# Substitutions in a nanobody designed against KhpA

The target is the RNA-binding protein KhpA from Chloroflexota.

Target sequence: MDYKKLHDLLEFIAKGLVNDPESVKVDSSIEENTVHLKLSVATEDIGRVIGKQGRVANSIRHLLRAAASREGMQVIMDVVEPE

Starting nanobody, numbered sequentially along the chain: QVQLVESGGGLVQAGGSLRLSCAASGRTGGINIMGWFRQAPGKERDIVAAINAGSSSSYYADSVKGRFTISRDNAKNTVYLQMNSLKPEDTAVYYCNAMYYDDDEDGFYLSWGQGTQVTVSS

This is the structural model for those sequences.
Amino acid sequence: MDYKKLHDLLEFIAKGLVNDPESVKVDSSIEENTVHLKLSVATEDIGRVIGKQGRVANSIRHLLRAAASREGMQVIMDVVEPE
Amino acid sequence: QVQLVESGGGLVQAGGSLRLSCAASGRTGGINIMGWFRQAPGKERDIVAAINAGSSSSYYADSVKGRFTISRDNAKNTVYLQMNSLKPEDTAVYYCNAMYYDDDEDGFYLSWGQGTQVTVSS
Repeated sequence: MDYKKLHDLLEFIAKGLVNDPESVKVDSSIEENTVHLKLSVATEDIGRVIGKQGRVANSIRHLLRAAASREGMQVIMDVVEPE
Repeated sequence: QVQLVESGGGLVQAGGSLRLSCAASGRTGGINIMGWFRQAPGKERDIVAAINAGSSSSYYADSVKGRFTISRDNAKNTVYLQMNSLKPEDTAVYYCNAMYYDDDEDGFYLSWGQGTQVTVSS
């Protein structure tokens, strides 16, 4: 399972959308056939990556699913608060 | 809305090169990311490469890294995919994609082109 590609793709997308790309962090893990991606961004950018009614996050998920489907993997992405 | 038109596909022998173009029109000022996906017969659509419209930083799938180069002409809102050392497994329909933010709608949108066929013969 090559979930590093999904990790790197999400990181790339997020850095393209936020005002502070240096605060972007992606943590990834895999269980069975599902890749779990946790996206952390600067606090001022959280609204930008989630969007109204979650629409930005859902668009990001759509791109990730397209990239994941060729290997039969599922992907779950969550936007998390910075620590 | 953003409209995308791909061009530059065709038939090429293995080891050859092609340059794909994707021209964006419409409300292009909000485009954040442009990229290329491809779909081989009977397969799902795969990411190939993407470029950040602002910084010009790039992402490549491992299968094309070192052979393909994505670039952007800022003045023309056009992205290119230079495809070198082509292999038969690169045969696919190549789709341009854009992810753009619309301040008026407060949301991100995805646009896809109609695709351009690339066929690499042995």

All structures and outcomes are computational predictions, not experimental measurements.

## 1. S58Y and Y59T

In the binder's CDR2, S58 grazes target F12, while Y59 lies against target D8, L9 and F12 and hydrogen-bonds to the K5 backbone. The substitutions sharply reduce predicted binding and are dropped. The candidate cannot be placed reliably on the target. Threonine probably lacks the reach to replace tyrosine, although added bulk at 58 may also contribute.

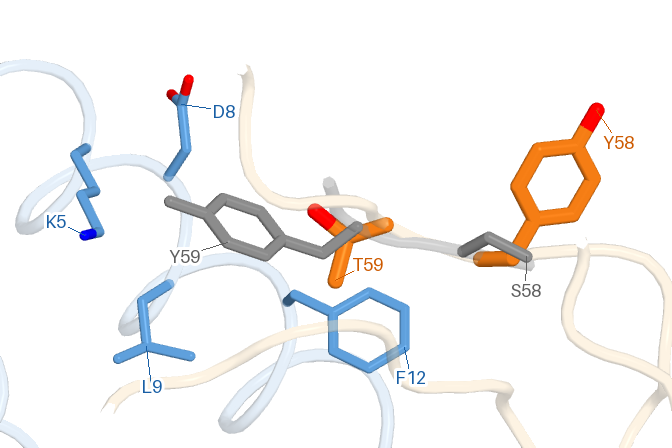
Y59T and S58Y, with old side chains in gray, new ones in orange, and target K5, D8, L9 and F12 in blue. In every panel, a dashed line is a polar contact in that particular model; the text counts only contacts that most of the models share.

## 2. Y101W

Binder Y101, in CDR3, has no consistent contact with the target. Modelled binding for the Y101W candidate matches that of the starting design, which is retained. The larger ring also finds no lasting partner, which may explain the tie.

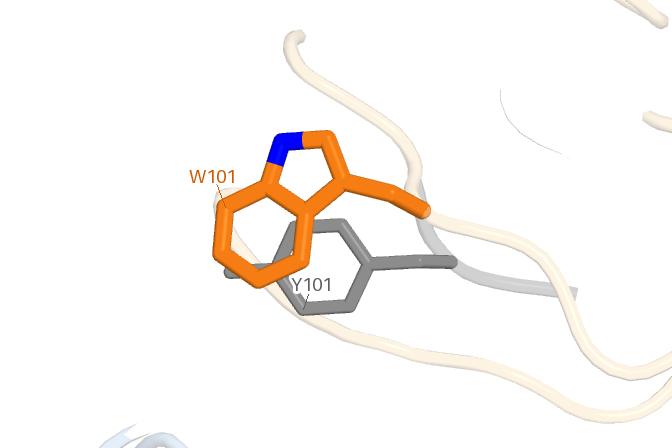
Y101W, with no target residue near enough to show.

## 3. S58T and M99I

Binder S58 borders target F12, and M99 in CDR3 rests on target I13 and L63. The pair is predicted to leave complex formation essentially unaffected and is not kept. T58 stays peripheral and I99 meets target L17, while binder F108 and Y109 gain contacts with target R48 and R55, respectively. Gains and losses may roughly cancel.

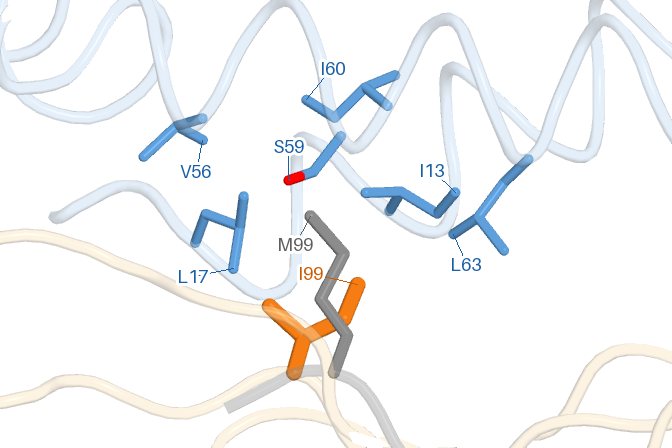
M99I among target I13, L17, V56 and L63.

## 4. F108Q

In CDR3, binder F108 contacts target L17 and V56, and its backbone hydrogen-bonds to target S59. Glutamine leaves computed binding about where it was, so phenylalanine stays. Q108 keeps only the V56 contact, but framework F37 gains one with target A66, possibly compensating.

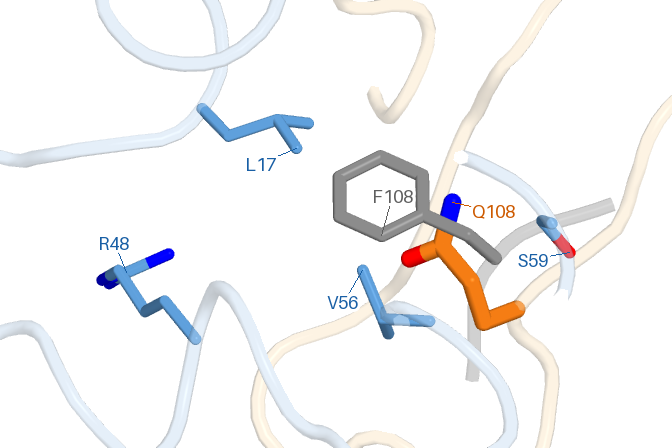
F108Q with target L17, R48, V56 and S59.

## 5. D106N

Binder D106, in CDR3, only brushes target K52. With asparagine, predicted binding is level with the starting design, and the substitution is set aside. N106 is equally marginal, and framework E44 loses contact with target S69. The charge at 106 appears to matter little in this pose.

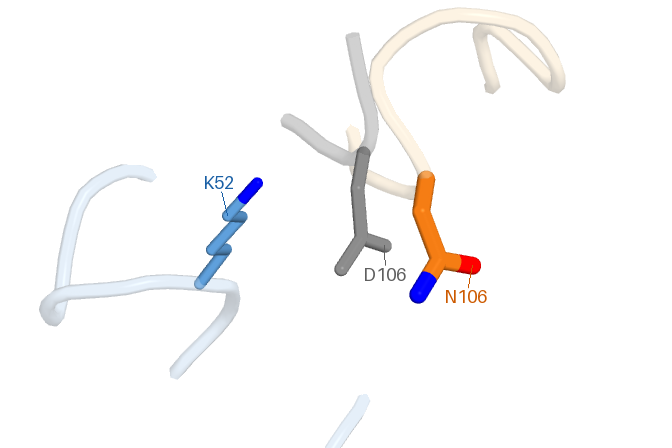
D106N beside target K52.

## 6. Y101W and G107D

Neither Y101 nor G107 in the binder's CDR3 engages the target consistently. The pair is predicted to favor complex formation and is carried forward. W101 lies against target R48, while D107 contacts target K52, hydrogen-bonds to its backbone and forms a salt bridge with R55. Binder E105 adds a backbone hydrogen bond to K52, and binder F108 reaches R48.

Aspartate plausibly suits this basic patch. Since Y101W alone is neutral, the gain appears to need G107D, either by itself or together with the tryptophan.

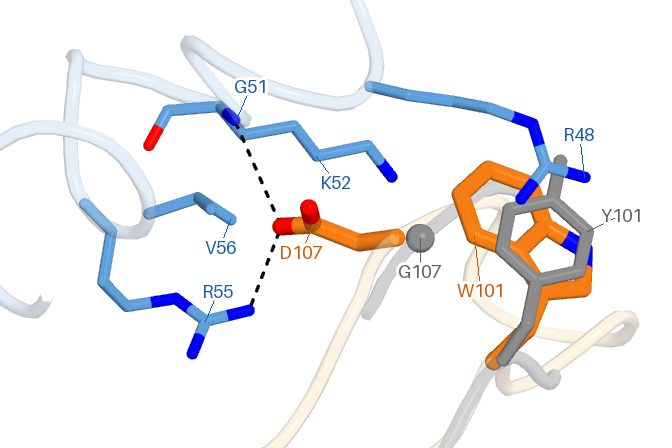
G107D and Y101W near target R48, K52 and R55, with the old binder superposed on the new pose.

## 7. I51L and F108W

Binder I51, in CDR2, skims target F12. Binder F108 now contacts target L17 and R48, and its backbone hydrogen-bonds to R55. The substitutions reduce predicted binding and are discarded. L51 remains peripheral. W108 contacts target L17 and V56 and hydrogen-bonds to the R48 backbone, while binder L110 loses target S59. The larger ring may displace CDR3, though its effect is not separated from that of I51L.

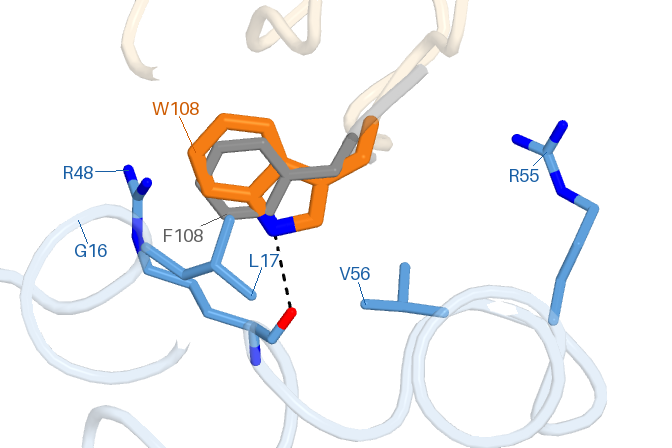
F108W with target L17, R48, R55 and V56.

## 8. N52D and S58E

In CDR2, binder N52 sits against target F12, which S58 only grazes. Computed binding for this candidate falls below the best design so far, and neither substitution is kept. The contacts are unchanged and do not explain the loss. Placing two carboxylates near a hydrophobic ring may carry a desolvation cost.

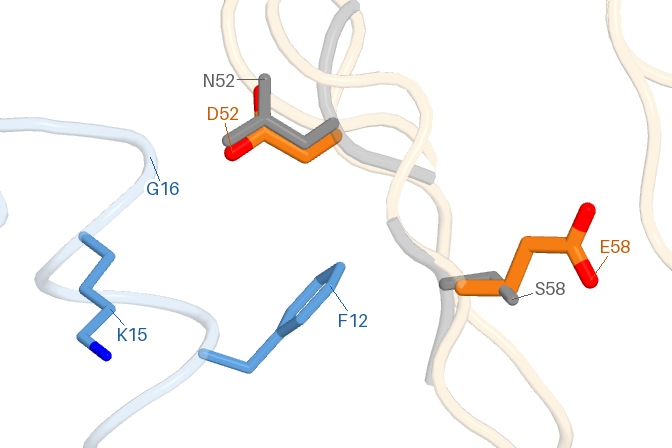
N52D and S58E near target F12, K15 and G16.

## 9. S58T, M99I and E105V

Binder S58 borders target F12, M99 now rests on target L17, and the backbone of E105 in CDR3 hydrogen-bonds to target K52. Together the substitutions are predicted to favor complex formation strongly, and all three are carried forward. Each new residue keeps its predecessor's contacts, and binder D107 adds one with target G51.

Such small changes do not account for so large a gain. The earlier tie for S58T with M99I might point to E105V, but CDR3 has since changed, so credit belongs to the combination.

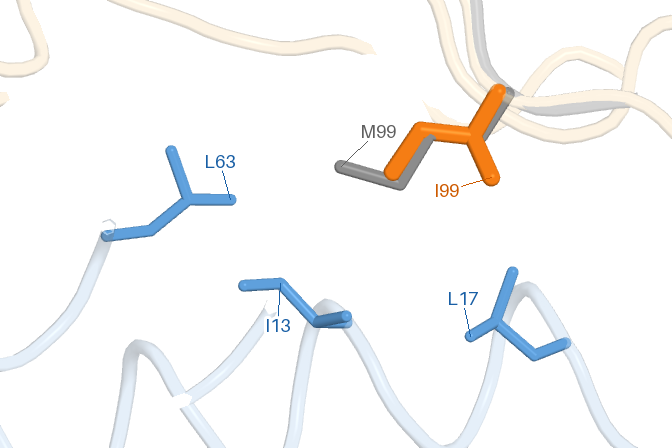
M99I with target I13, L17 and L63.

## 10. V105E and Y109L

In CDR3, binder V105 hydrogen-bonds through its backbone to target K52, and Y109 lightly touches target R55. The pair leaves expected binding about the same and is not adopted. E105 keeps the backbone bond and adds a salt bridge with R55, while L109 stays marginal. Valine thus seems dispensable at 105, unless Y109L masks its loss.

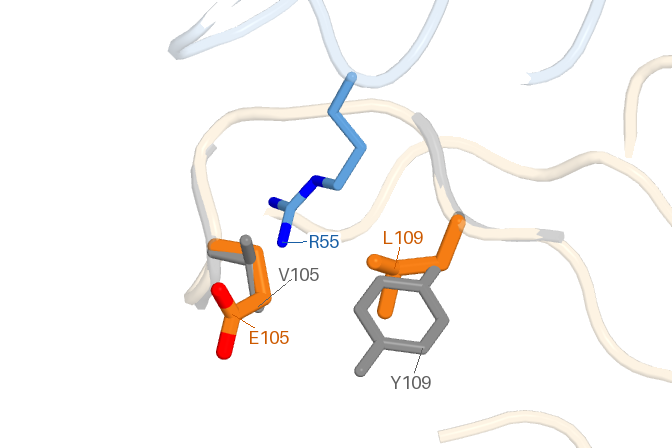
V105E and Y109L beside target R55.

## 11. I51V and F108L

Binder I51 skims target F12, while F108 lies against target L17, R48 and V56. Modelled binding shows a loss relative to the best design so far, which is retained. V51 remains peripheral. L108 keeps the same partners and adds a backbone hydrogen bond to target R55, as binder D106 does to target K52. Leucine may fill the site less well than a flat ring, but I51V could also be responsible.

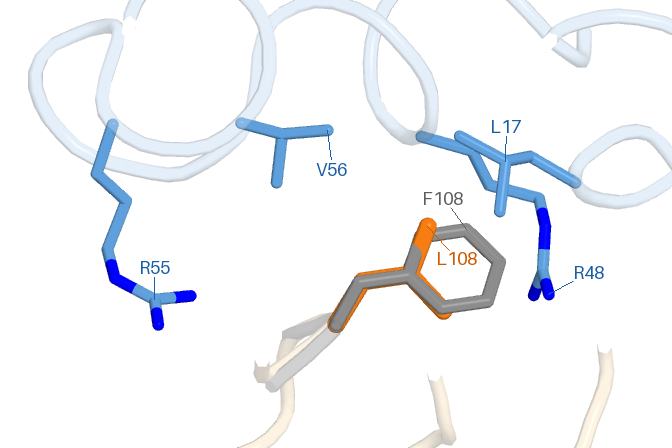
F108L among target L17, R48, R55 and V56.

## 12. N52D and S57P

In CDR2, binder N52 rests on target F12, and S57 scarcely reaches it. The pair is predicted to disfavor complex formation strongly and is dropped. D52 only grazes target F12 and G16, and P57 stays marginal. In the framework, D46 gains a salt bridge with target K5, while D62 leaves K5 and approaches the like-charged target D2. Both candidates containing N52D lose ground, suggesting that charge is unwelcome there, and proline may further strain the loop.

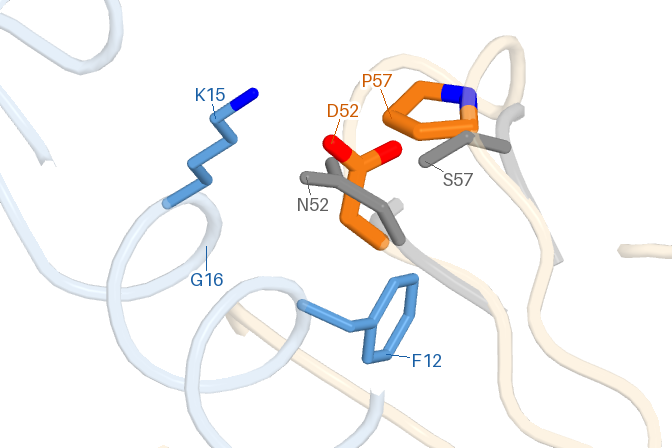
N52D and S57P near target F12, K15 and G16.

## 13. I51K, Y59N and D107I

Binder I51 borders target F12, and Y59 spans target K5, D8, L9 and F12. Binder D107 contacts target G51 and hydrogen-bonds to the K52 backbone. The substitutions greatly reduce predicted binding and are discarded. No reliable complex emerges. Losing both the aromatic ring and the carboxylate may weaken separate parts of the interface, and lysine at 51 may disturb the nanobody's own packing.

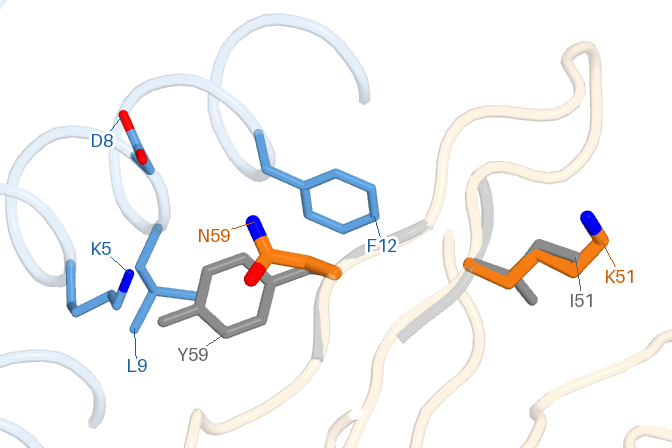
Y59N and I51K superposed on the earlier pose, with target K5, D8, L9 and F12.

## 14. T58L, D107A and F108I

Binder T58 brushes target F12, D107 engages target G51 and K52, and F108 contacts target L17, R48 and V56. Computed binding is far below the best design so far, and none of the substitutions is kept. The pose is too uncertain to assign contacts. Alanine cannot make aspartate's side-chain hydrogen bond, and branched isoleucine may fit poorly, but the individual effects are unresolved.

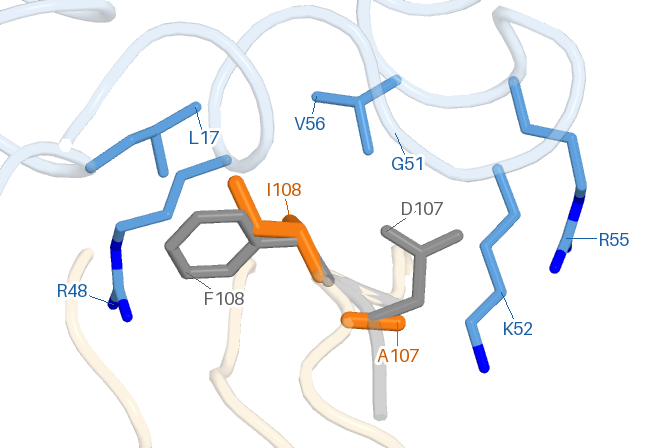
F108I and D107A superposed on the earlier pose, with target L17, R48, G51, K52 and V56.

## 15. A53M

Binder A53, in CDR2, has no persistent target contact. Methionine is predicted to favor complex formation and is carried forward. M53 also lacks a stable partner, so contacts do not explain the gain. An indirect effect on loop shape is possible.

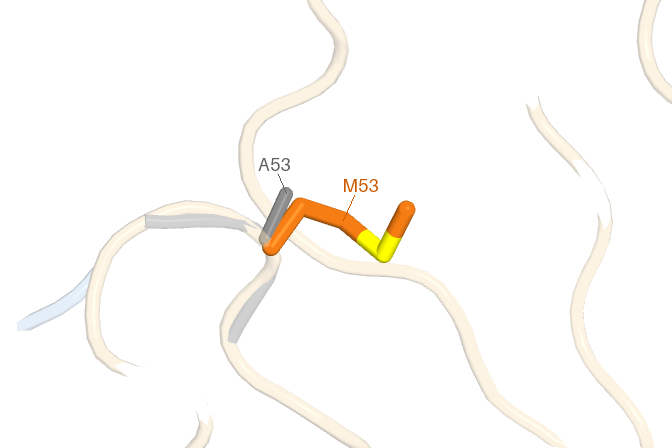
A53M, with no target residue within drawing range.

## 16. G29S and F108L

Binder G29, in CDR1, makes no lasting target contact, whereas F108 rests on target L17, R48 and V56. The pair reduces modelled binding and is not kept. S29 remains unengaged, and L108 again retains those partners and adds a backbone hydrogen bond to target R55. Two losses with different accompanying substitutions implicate F108L, although it is never tested alone.

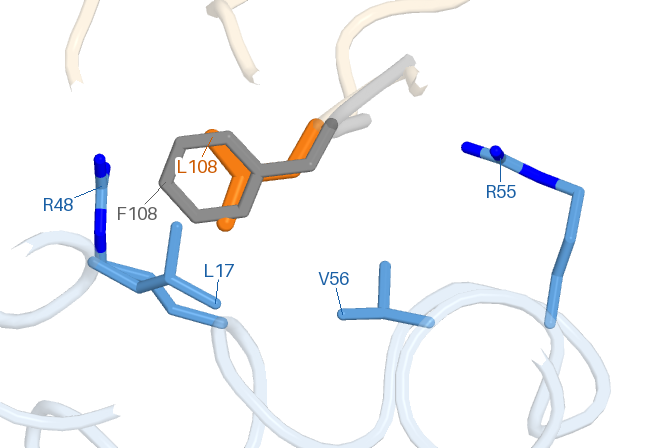
F108L with target L17, R48, R55 and V56.

## What the predictions favor

The best design overall is candidate 15, which carries A53M, S58T, M99I, Y101W, E105V and G107D. Its interface is modelled with confidence, and its predicted binding is far better than that of the starting design.

Final sequence: QVQLVESGGGLVQAGGSLRLSCAASGRTGGINIMGWFRQAPGKERDIVAAINMGSSSTYYADSVKGRFTISRDNAKNTVYLQMNSLKPEDTAVYYCNAIYWDDDVDDFYLSWGQGTQVTVSS

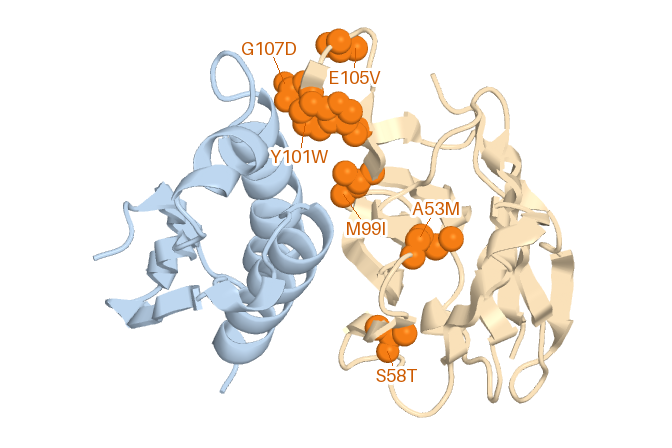
The final complex, with the target in pale blue, the binder in pale orange and substituted side chains as orange spheres.

The predictions favor covering the target's hydrophobic helical surface with uncharged side chains. Binder I33, A50, N52 and Y59 surround target F12, with the tyrosine also hydrogen-bonding to the target K5 backbone. Binder I99 meets target L17, and binder F37, L110 and W112 cover target L63.

The target's basic residues appear to suit acidic and aromatic partners. Binder D107 hydrogen-bonds to the backbone of target K52, D106 pairs with its charge, and framework D46 pairs with target R70. Binder W101 and F108 lie against target R48. Phenylalanine seems preferred at 108 once W101 and D107 are present, although the starting design tolerates glutamine. Binder M53 and the combination of T58, I99 and V105 are also favored, for reasons the contacts leave unclear.

The predictions argue against small polar residues at binder position 59, aspartate at 52, loss of aspartate at 107, and aliphatic or larger side chains at 108. Each of these cautions rests on candidates with several substitutions.